# Fitting a minibinder to an anti-sigma factor antagonist

How does a small protein cover a surface that is oily in one place and charged in the next? This site on an anti-sigma factor antagonist from Brumimicrobium is mostly helical, with leucines, an isoleucine and a phenylalanine lying among arginines and other polar groups. A binder has to shelter the hydrocarbon while compensating any polar group it takes out of water.

Target: MSFSTQLEIQSSICILFFSGTILTKEKVDETLAIVDHELENGQKKFIIDLKELKQINSSGLNLILRIFTHIRNKGGELFLINANKTVSELFKISKLNTVFNISADKQAAINQLNAPEA

Starting binder, 72 residues: SSIEEELEKMSIEELQELFQEALARVLRIMEEEEEEDEDEEEAAASQKIIDALFSLIDALFEIIQERKEEEQ

This is the structural model for those sequences.
């Protein structure tokens, strides 16, 4: 049940797999360090996969917001995928669905990330 | 707690608006931190504000979730 993040890189896209439900400051710092490391290496395209999250709390929102701002500051893009109904409703209630790029699945996010800038 | 008591008196619509506003303010502060070359003193002050906003967000999140469960 403890929170964890796993990174996979596929075709220059960094995919962060979130799992668990409880965030500690240590886990938050570890996750941000992963993202910042990839940004310093020049990565610009990020996906957070929420499939293994049944719900998200305020600590999770805080972490996602910080990841979002770090990526945007470096000129990158972030997509969120595989949010279940509960998590999707939270994004809607908070109006974060108007801030975040949310896609139904990984392939849709990849297509959008690889599309020419419109 | 007086803050929690005041929040319990608010309508669900008022709670949701405050939740949205608190999160929007957090995002604005975080974006400003990243866009500006802030020194350690400025970053610490911004973080204190973000922490206070998330204390409010925590309370709002719990109350909103409780009311949604009661509606079901």
């Amino acid at each position: 049940m403890s929170f964890s993040t796993q990174l996979e890189i596929q075709s220059s896209i960094c995919i962060l797999f979130f799992s668990g439900t409880i965030l500690t400051k240590e886990k938050v710092d570890e996750t941000l360090a992963i993202v910042d490391h990839e940004l310093e290496n020049g990565q610009k395209k990020f996906i957070i996969d929420l499939k293994e999250l049944k719900q998200i709390n305020s600590s999770g929102l805080n972490l996602i917001l910080r990841i979002f701002t770090h990526i945007r500051n470096k000129g990158g893009e972030l997509f969120l995928i595989n949010a279940n109904k509960t998590v999707s409703e939270l994004f809607k209630i908070s109006k974060l669905n108007t801030v975040f790029n949310i896609s139904a699945d990984k392939q849709a996010a990849i297509n959008q990330l690889n599309a020419p800038e419109a | 707690s007086s803050i929690e008591e005041e929040l319990e008196k608010m309508s669900i619509e008022e709670l949701q608006e405050l939740f949205q506003e608190a999160l929007a303010r957090v995002l604005r502060i975080m974006e400003e931190e990243e866009e500006e070359d802030e020194d350690e003193e400025e970053a610490a002050a911004s973080q204190k504000i973000i922490d206070a906003l998330f204390s409010l967000i925590d309370a709002l999140f719990e109350i909103i979730q409780e009311r949604k469960e009661e509606e079901q």

The binder meets the site with its second and third helices, and each step makes substitutions in the best design so far. All structures and outcomes here are computed predictions, and none is a measurement.

## Step 1: E34D/D58M

Binder E34, on helix 2, lies against target T69, H70 and N73, hydrogen-bonding to the last two. Binder D58, on helix 3, hydrogen-bonds to target S58. Is E34D/D58M a gain, a loss or neutral for binding?

Prediction: A large loss. The variant cannot be placed reliably on the target, and we cannot yet separate the two substitutions' effects.

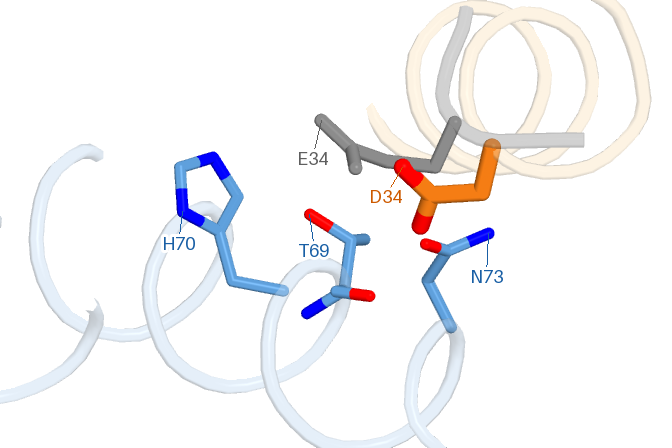
E34D overlaid on the earlier design's pose, with the old side chain gray, the new one orange, and target T69, H70 and N73 blue. Throughout, dashed lines are the polar contacts of just the one model drawn; the description keeps to bonds found in a majority of the models.

## Step 2: E34I/I50L

Binder E34 gives up its hydrogen-bonding carboxylate, and I50, which grazes target R66, becomes leucine. What happens to binding with E34I/I50L?

Prediction: It stays about level, so the starting design stands. I34 still rests on target T69, H70 and N73, suggesting that packing can substitute for the hydrogen bonds.

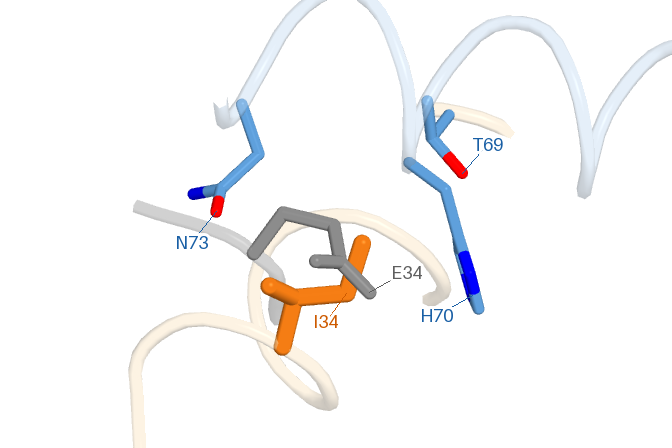
E34I beside target T69, H70 and N73.

## Step 3: E31Q/E34D

Binder E31 forms a salt bridge with target R72, one helical turn from binder E34. Would E31Q/E34D hurt the binder's grip?

Prediction: Yes, it would weaken it. Q31 only brushes target F68 and T69, while D34 hydrogen-bonds to target T69 and touches N73 but loses H70. Either change could contribute.

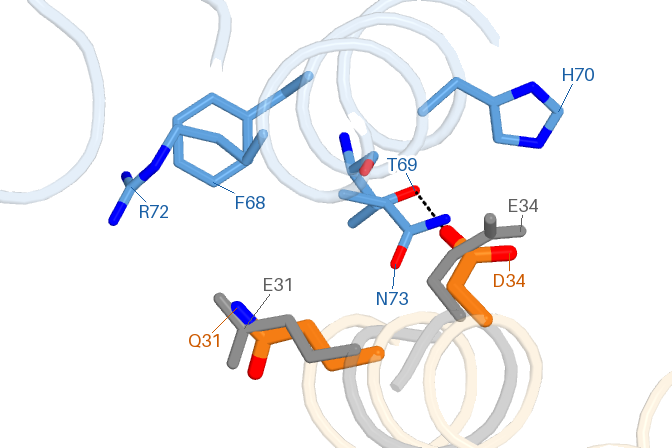
E31Q/E34D with target F68, T69, H70, R72 and N73.

## Step 4: L23P/E33I

On helix 2, binder L23 nestles against target L61 and S94, while binder E33 skims target R66. Should we call L23P/E33I a gain, a loss or neutral?

Prediction: A large loss, with no dependable bound arrangement. Proline lacks the backbone NH that a helix uses, making it the likelier culprit, though it is not tested alone.

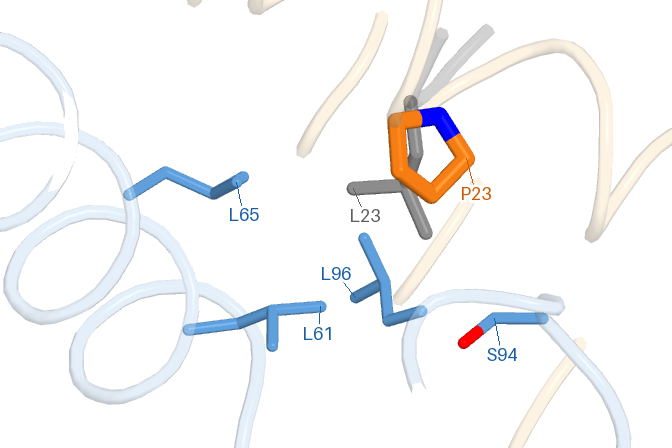
L23P near target L61, L65, S94 and L96.

## Step 5: E62F

Binder E62, on helix 3, makes no lasting contact with the target. How does binding respond to E62F?

Prediction: It stays put, and the substitution is not kept. The ring finds no steady partner either, so it presumably buries little against the target.

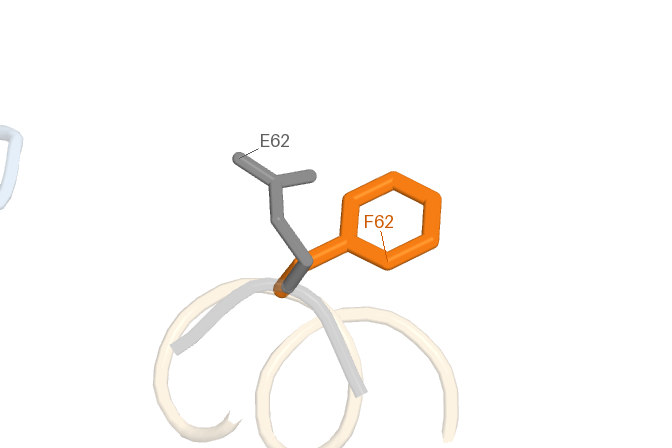
E62F, with no target residue near enough to draw.

## Step 6: E31V

Valine cannot make the salt bridge between binder E31 and target R72. Would E31V loosen the grip?

Prediction: No, binding should hold steady, and the starting design remains. V31 only lightly touches target T69 and R72, so the bridge seems dispensable in this setting.

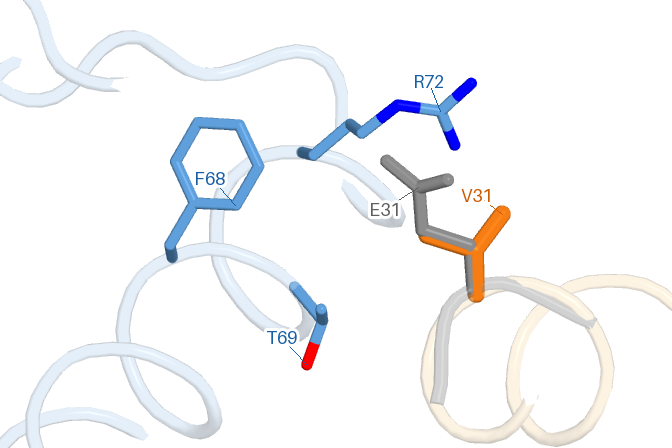
E31V beside target F68, T69 and R72.

## Step 7: E31Q/E34G

Binder E31 loses the charge that pairs with target R72, and binder E34 loses the side chain spanning target T69, H70 and N73. Is E31Q/E34G a gain, a loss or neutral?

Prediction: Roughly neutral, and it is not adopted. Q31 leans on target T69, and G34 just reaches target N73. Comparison with step 3 suggests that an awkwardly placed aspartate costs more than having no side chain.

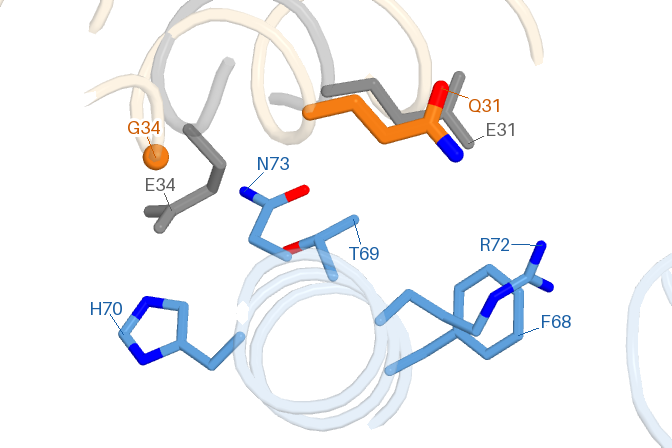
E31Q/E34G with target F68, T69, H70, R72 and N73.

## Step 8: E38L/A52L

Neither binder E38, in a loop, nor A52, on helix 3, has a steady target contact. What does E38L/A52L do to binding?

Prediction: Binding increases, and both substitutions are carried forward. Neither leucine engages the target steadily, so contacts do not explain the gain. An effect on the binder's own fold is possible, from either or both.

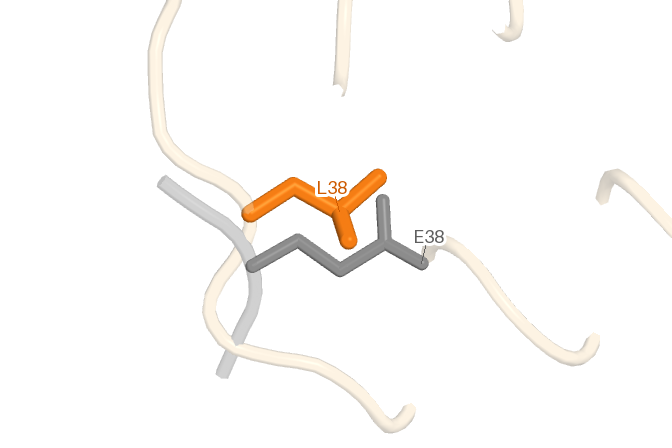
E38L, with no target residue close enough to show.

## Step 9: D58M

Binder D58 still hydrogen-bonds to target S58. Would D58M alone hurt binding?

Prediction: Yes, severely. M58 lies against target N57, S58 and L61, but the hydrogen bond is gone, as is the one from binder Q20 to the backbone of target I93. Nonpolar contact apparently cannot replace what aspartate supplies.

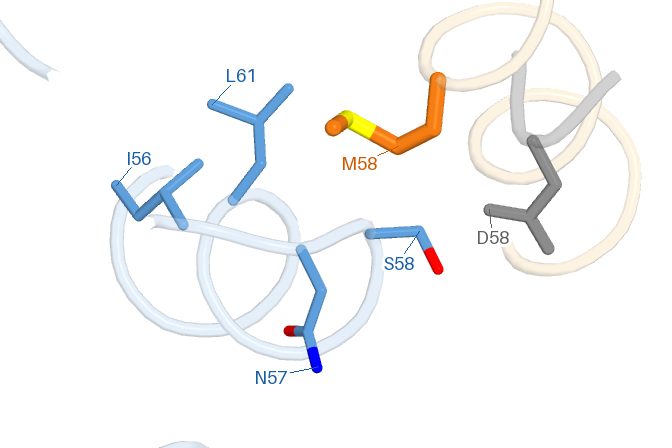
D58M among target I56, N57, S58 and L61.

## Step 10: F19I

Binder F19, on helix 2, rests against target L90, I93 and S94. Is F19I a gain, a loss or neutral?

Prediction: A gain, and F19I joins the best design so far. I19 touches only target S94, while binder L23 trades target L61 for L96. Perhaps the smaller side chain lets the helix settle more comfortably.

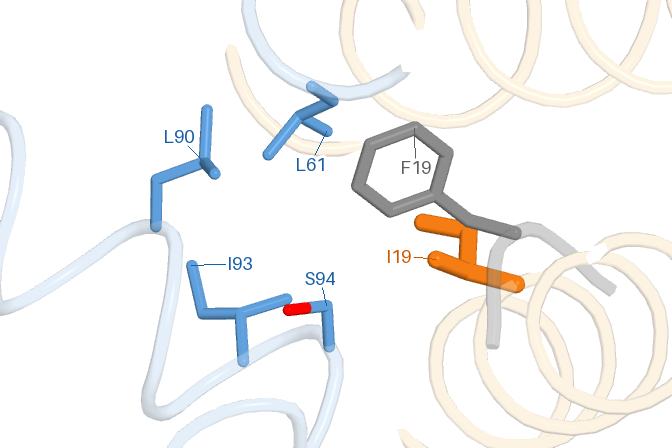
F19I near target L61, L90, I93 and S94.

## Step 11: E31Q

Binder E31 now touches target T69 as well as pairing with R72. What happens to binding with E31Q alone?

Prediction: It decreases. Q31 loses the salt bridge and only grazes target T69. Lost charge may matter here, but the neutral outcomes of steps 6 and 7 suggest that its value depends on the replacement and the surrounding sequence.

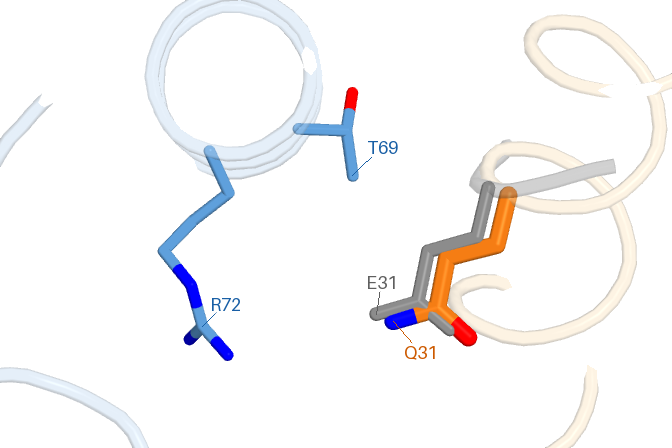
E31Q beside target T69 and R72.

## Step 12: D58M/I64T

Binder D58 bonds to target S58, whereas binder I64, further along helix 3, has no steady target partner. Would D58M/I64T weaken the grip?

Prediction: Yes, greatly. M58 spreads over target I56, N57, S58 and L90, and T64 brushes target I93. Given step 9, losing aspartate is probably enough to explain this.

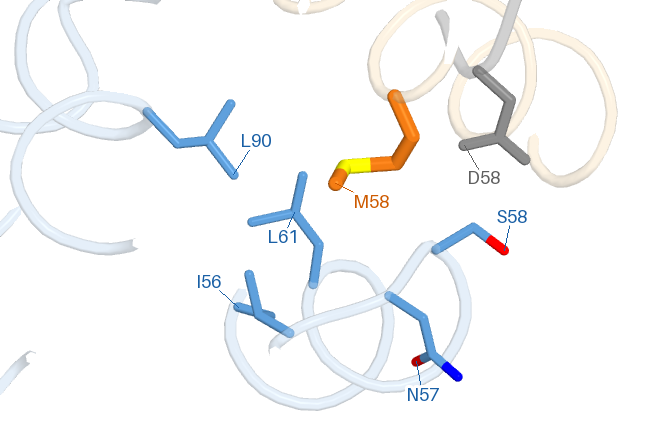
D58M with target I56, N57, S58, L61 and L90.

## Step 13: D58M

Binder D58, the partner of target S58, again changes alone, this time with F19I in place. Does D58M count as a gain, a loss or neutral?

Prediction: A large loss. Methionine contacts target N57, S58 and L90 without the hydrogen bond. The damage evidently does not require I64T.

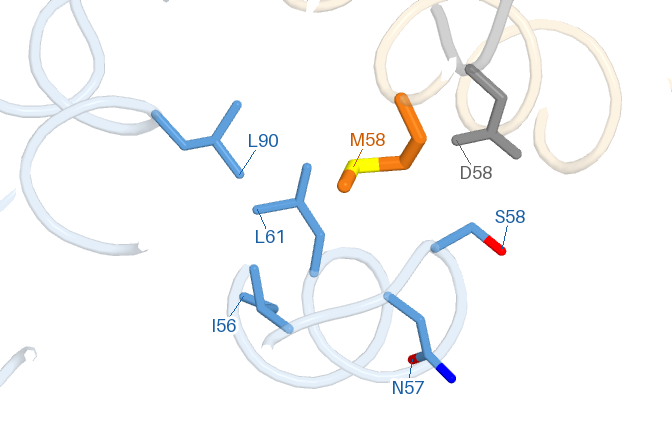
D58M near target I56, N57, S58, L61 and L90.

## Step 14: E34D

Binder E34 lies along target T69, H70 and N73 and hydrogen-bonds to H70. What happens when E34D shortens it by one methylene?

Prediction: Binding falls sharply. D34 hydrogen-bonds to target T69 instead, and binder Q20 loses its bond to the backbone of target I93. Since isoleucine and glycine are tolerated in earlier pairs, the likely trouble is a short carboxylate pulling the interface out of alignment.

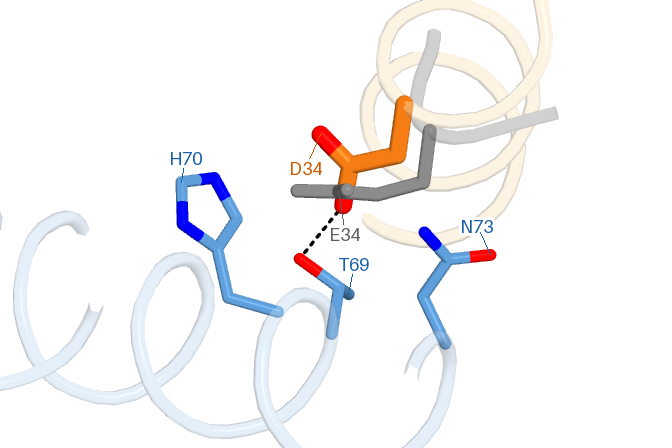
E34D beside target T69, H70 and N73.

## Step 15: Q16K/E34D

Binder Q16, early in helix 2, touches target I93, while binder E34 bonds to target H70. Would Q16K/E34D hurt binding?

Prediction: Yes, binding should weaken. K16 keeps the contact with target I93, and D34 again bonds to target T69, also touching N73. The drop is milder than in step 14, though lysine's contacts do not show why.

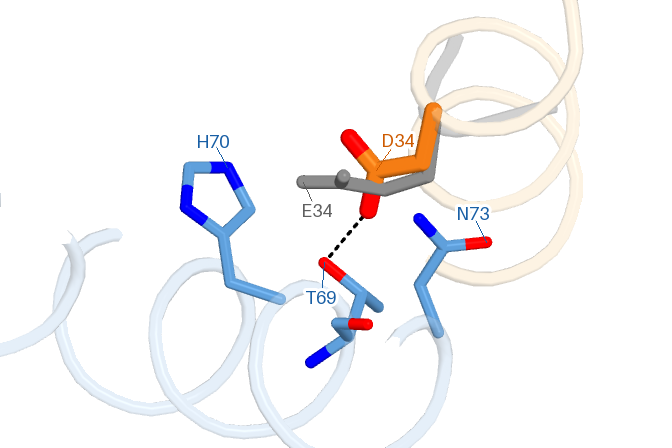
E34D with target T69, H70 and N73.

## Step 16: D58N

Asparagine keeps roughly the shape with which binder D58 meets target S58, but carries no charge. Is D58N a gain, a loss or neutral?

Prediction: A large loss, even though N58 still hydrogen-bonds to target S58. The carboxylate itself seems to matter, perhaps because a charged acceptor makes a stronger bond.

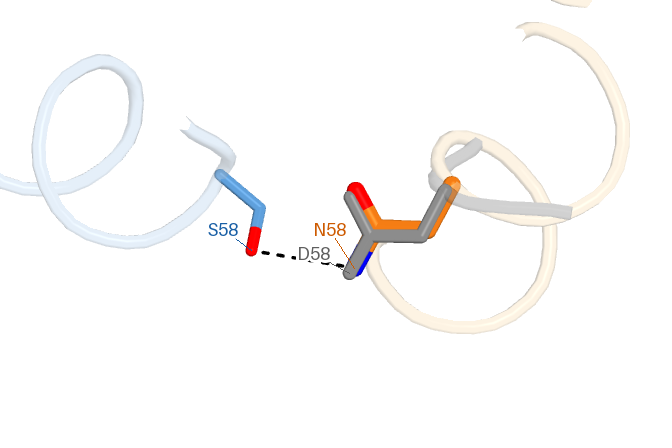
D58N beside target S58.

## Step 17: L23I/E31Q

Binder L23 sits against target S94 and L96, and binder E31 touches target T69 and pairs with R72. Where does L23I/E31Q take binding?

Prediction: Down. I23 keeps both neighbors, while Q31 touches target R72 without a salt bridge. E31Q could account for the decline, as in step 11, leaving the effect of L23I uncertain.

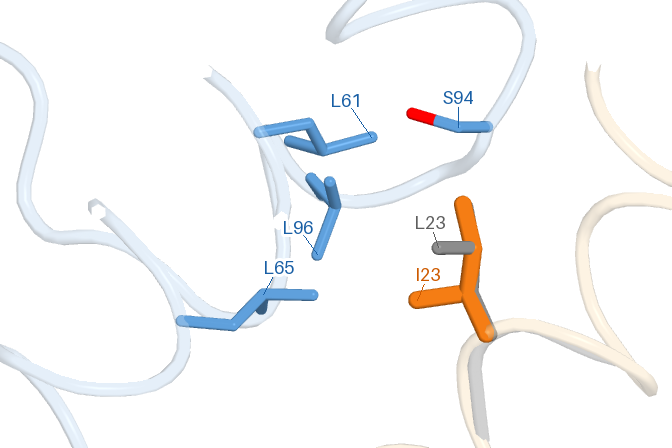
L23I near target L61, L65, S94 and L96.

## Step 18: A43Y/D58M

Binder A43, on helix 3, has no steady target contact, and binder D58 bonds to target S58. Would A43Y/D58M loosen the grip?

Prediction: Yes, though less drastically than D58M alone. Y43 skims target R66, and M58 meets target N57, S58 and L90. Tyrosine may offset part of the loss, but so faint a contact hardly explains it.

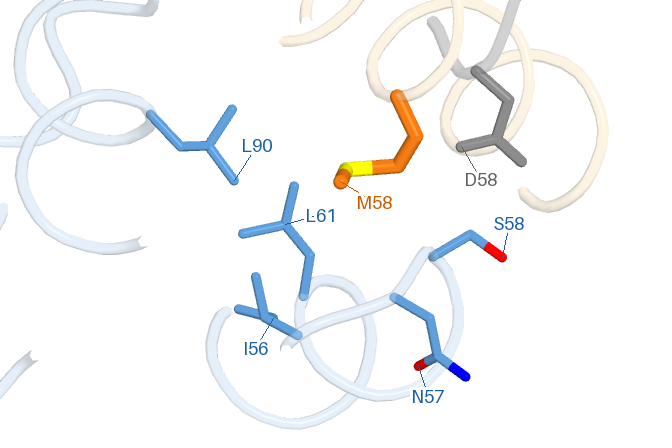
D58M among target I56, N57, S58, L61 and L90.

## What does this target want?

The best design overall carries F19I/E38L/A52L and is predicted to bind better than the start.

Final binder: SSIEEELEKMSIEELQELIQEALARVLRIMEEEEEEDLDEEEAAASQKIIDLLFSLIDALFEIIQERKEEEQ

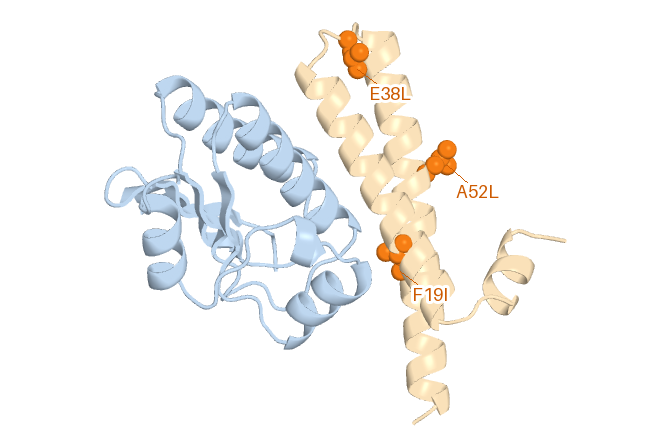
The final complex, with the target pale blue, the binder pale orange, and the F19I/E38L/A52L side chains as orange spheres.

The predictions most consistently favor aspartate at binder position 58, facing target S58. On helix 2, they favor keeping E34 against target T69, H70 and N73, although isoleucine and glycine are tolerated in paired substitutions. Binder E31, opposite target R72, is a softer preference, since valine does about as well in the starting design.

Near target S94 and L96, the predictions favor aliphatic side chains: isoleucine over phenylalanine at binder position 19, with leucine retained at 23. Binder L27, M30, F54 and F61 supply further packing, and Q20, E33 and Q47 add polar links, but no step isolates their roles. Binder L38 and A52L's leucine are favored as a pair despite making no steady target contact.

The predictions argue against methionine or asparagine at binder position 58, aspartate at 34, glutamine at 31 in the final design, and probably proline within helix 2. They favor a binder with well-fitting nonpolar side chains, flanked by carboxylates of just the length needed to reach their partners.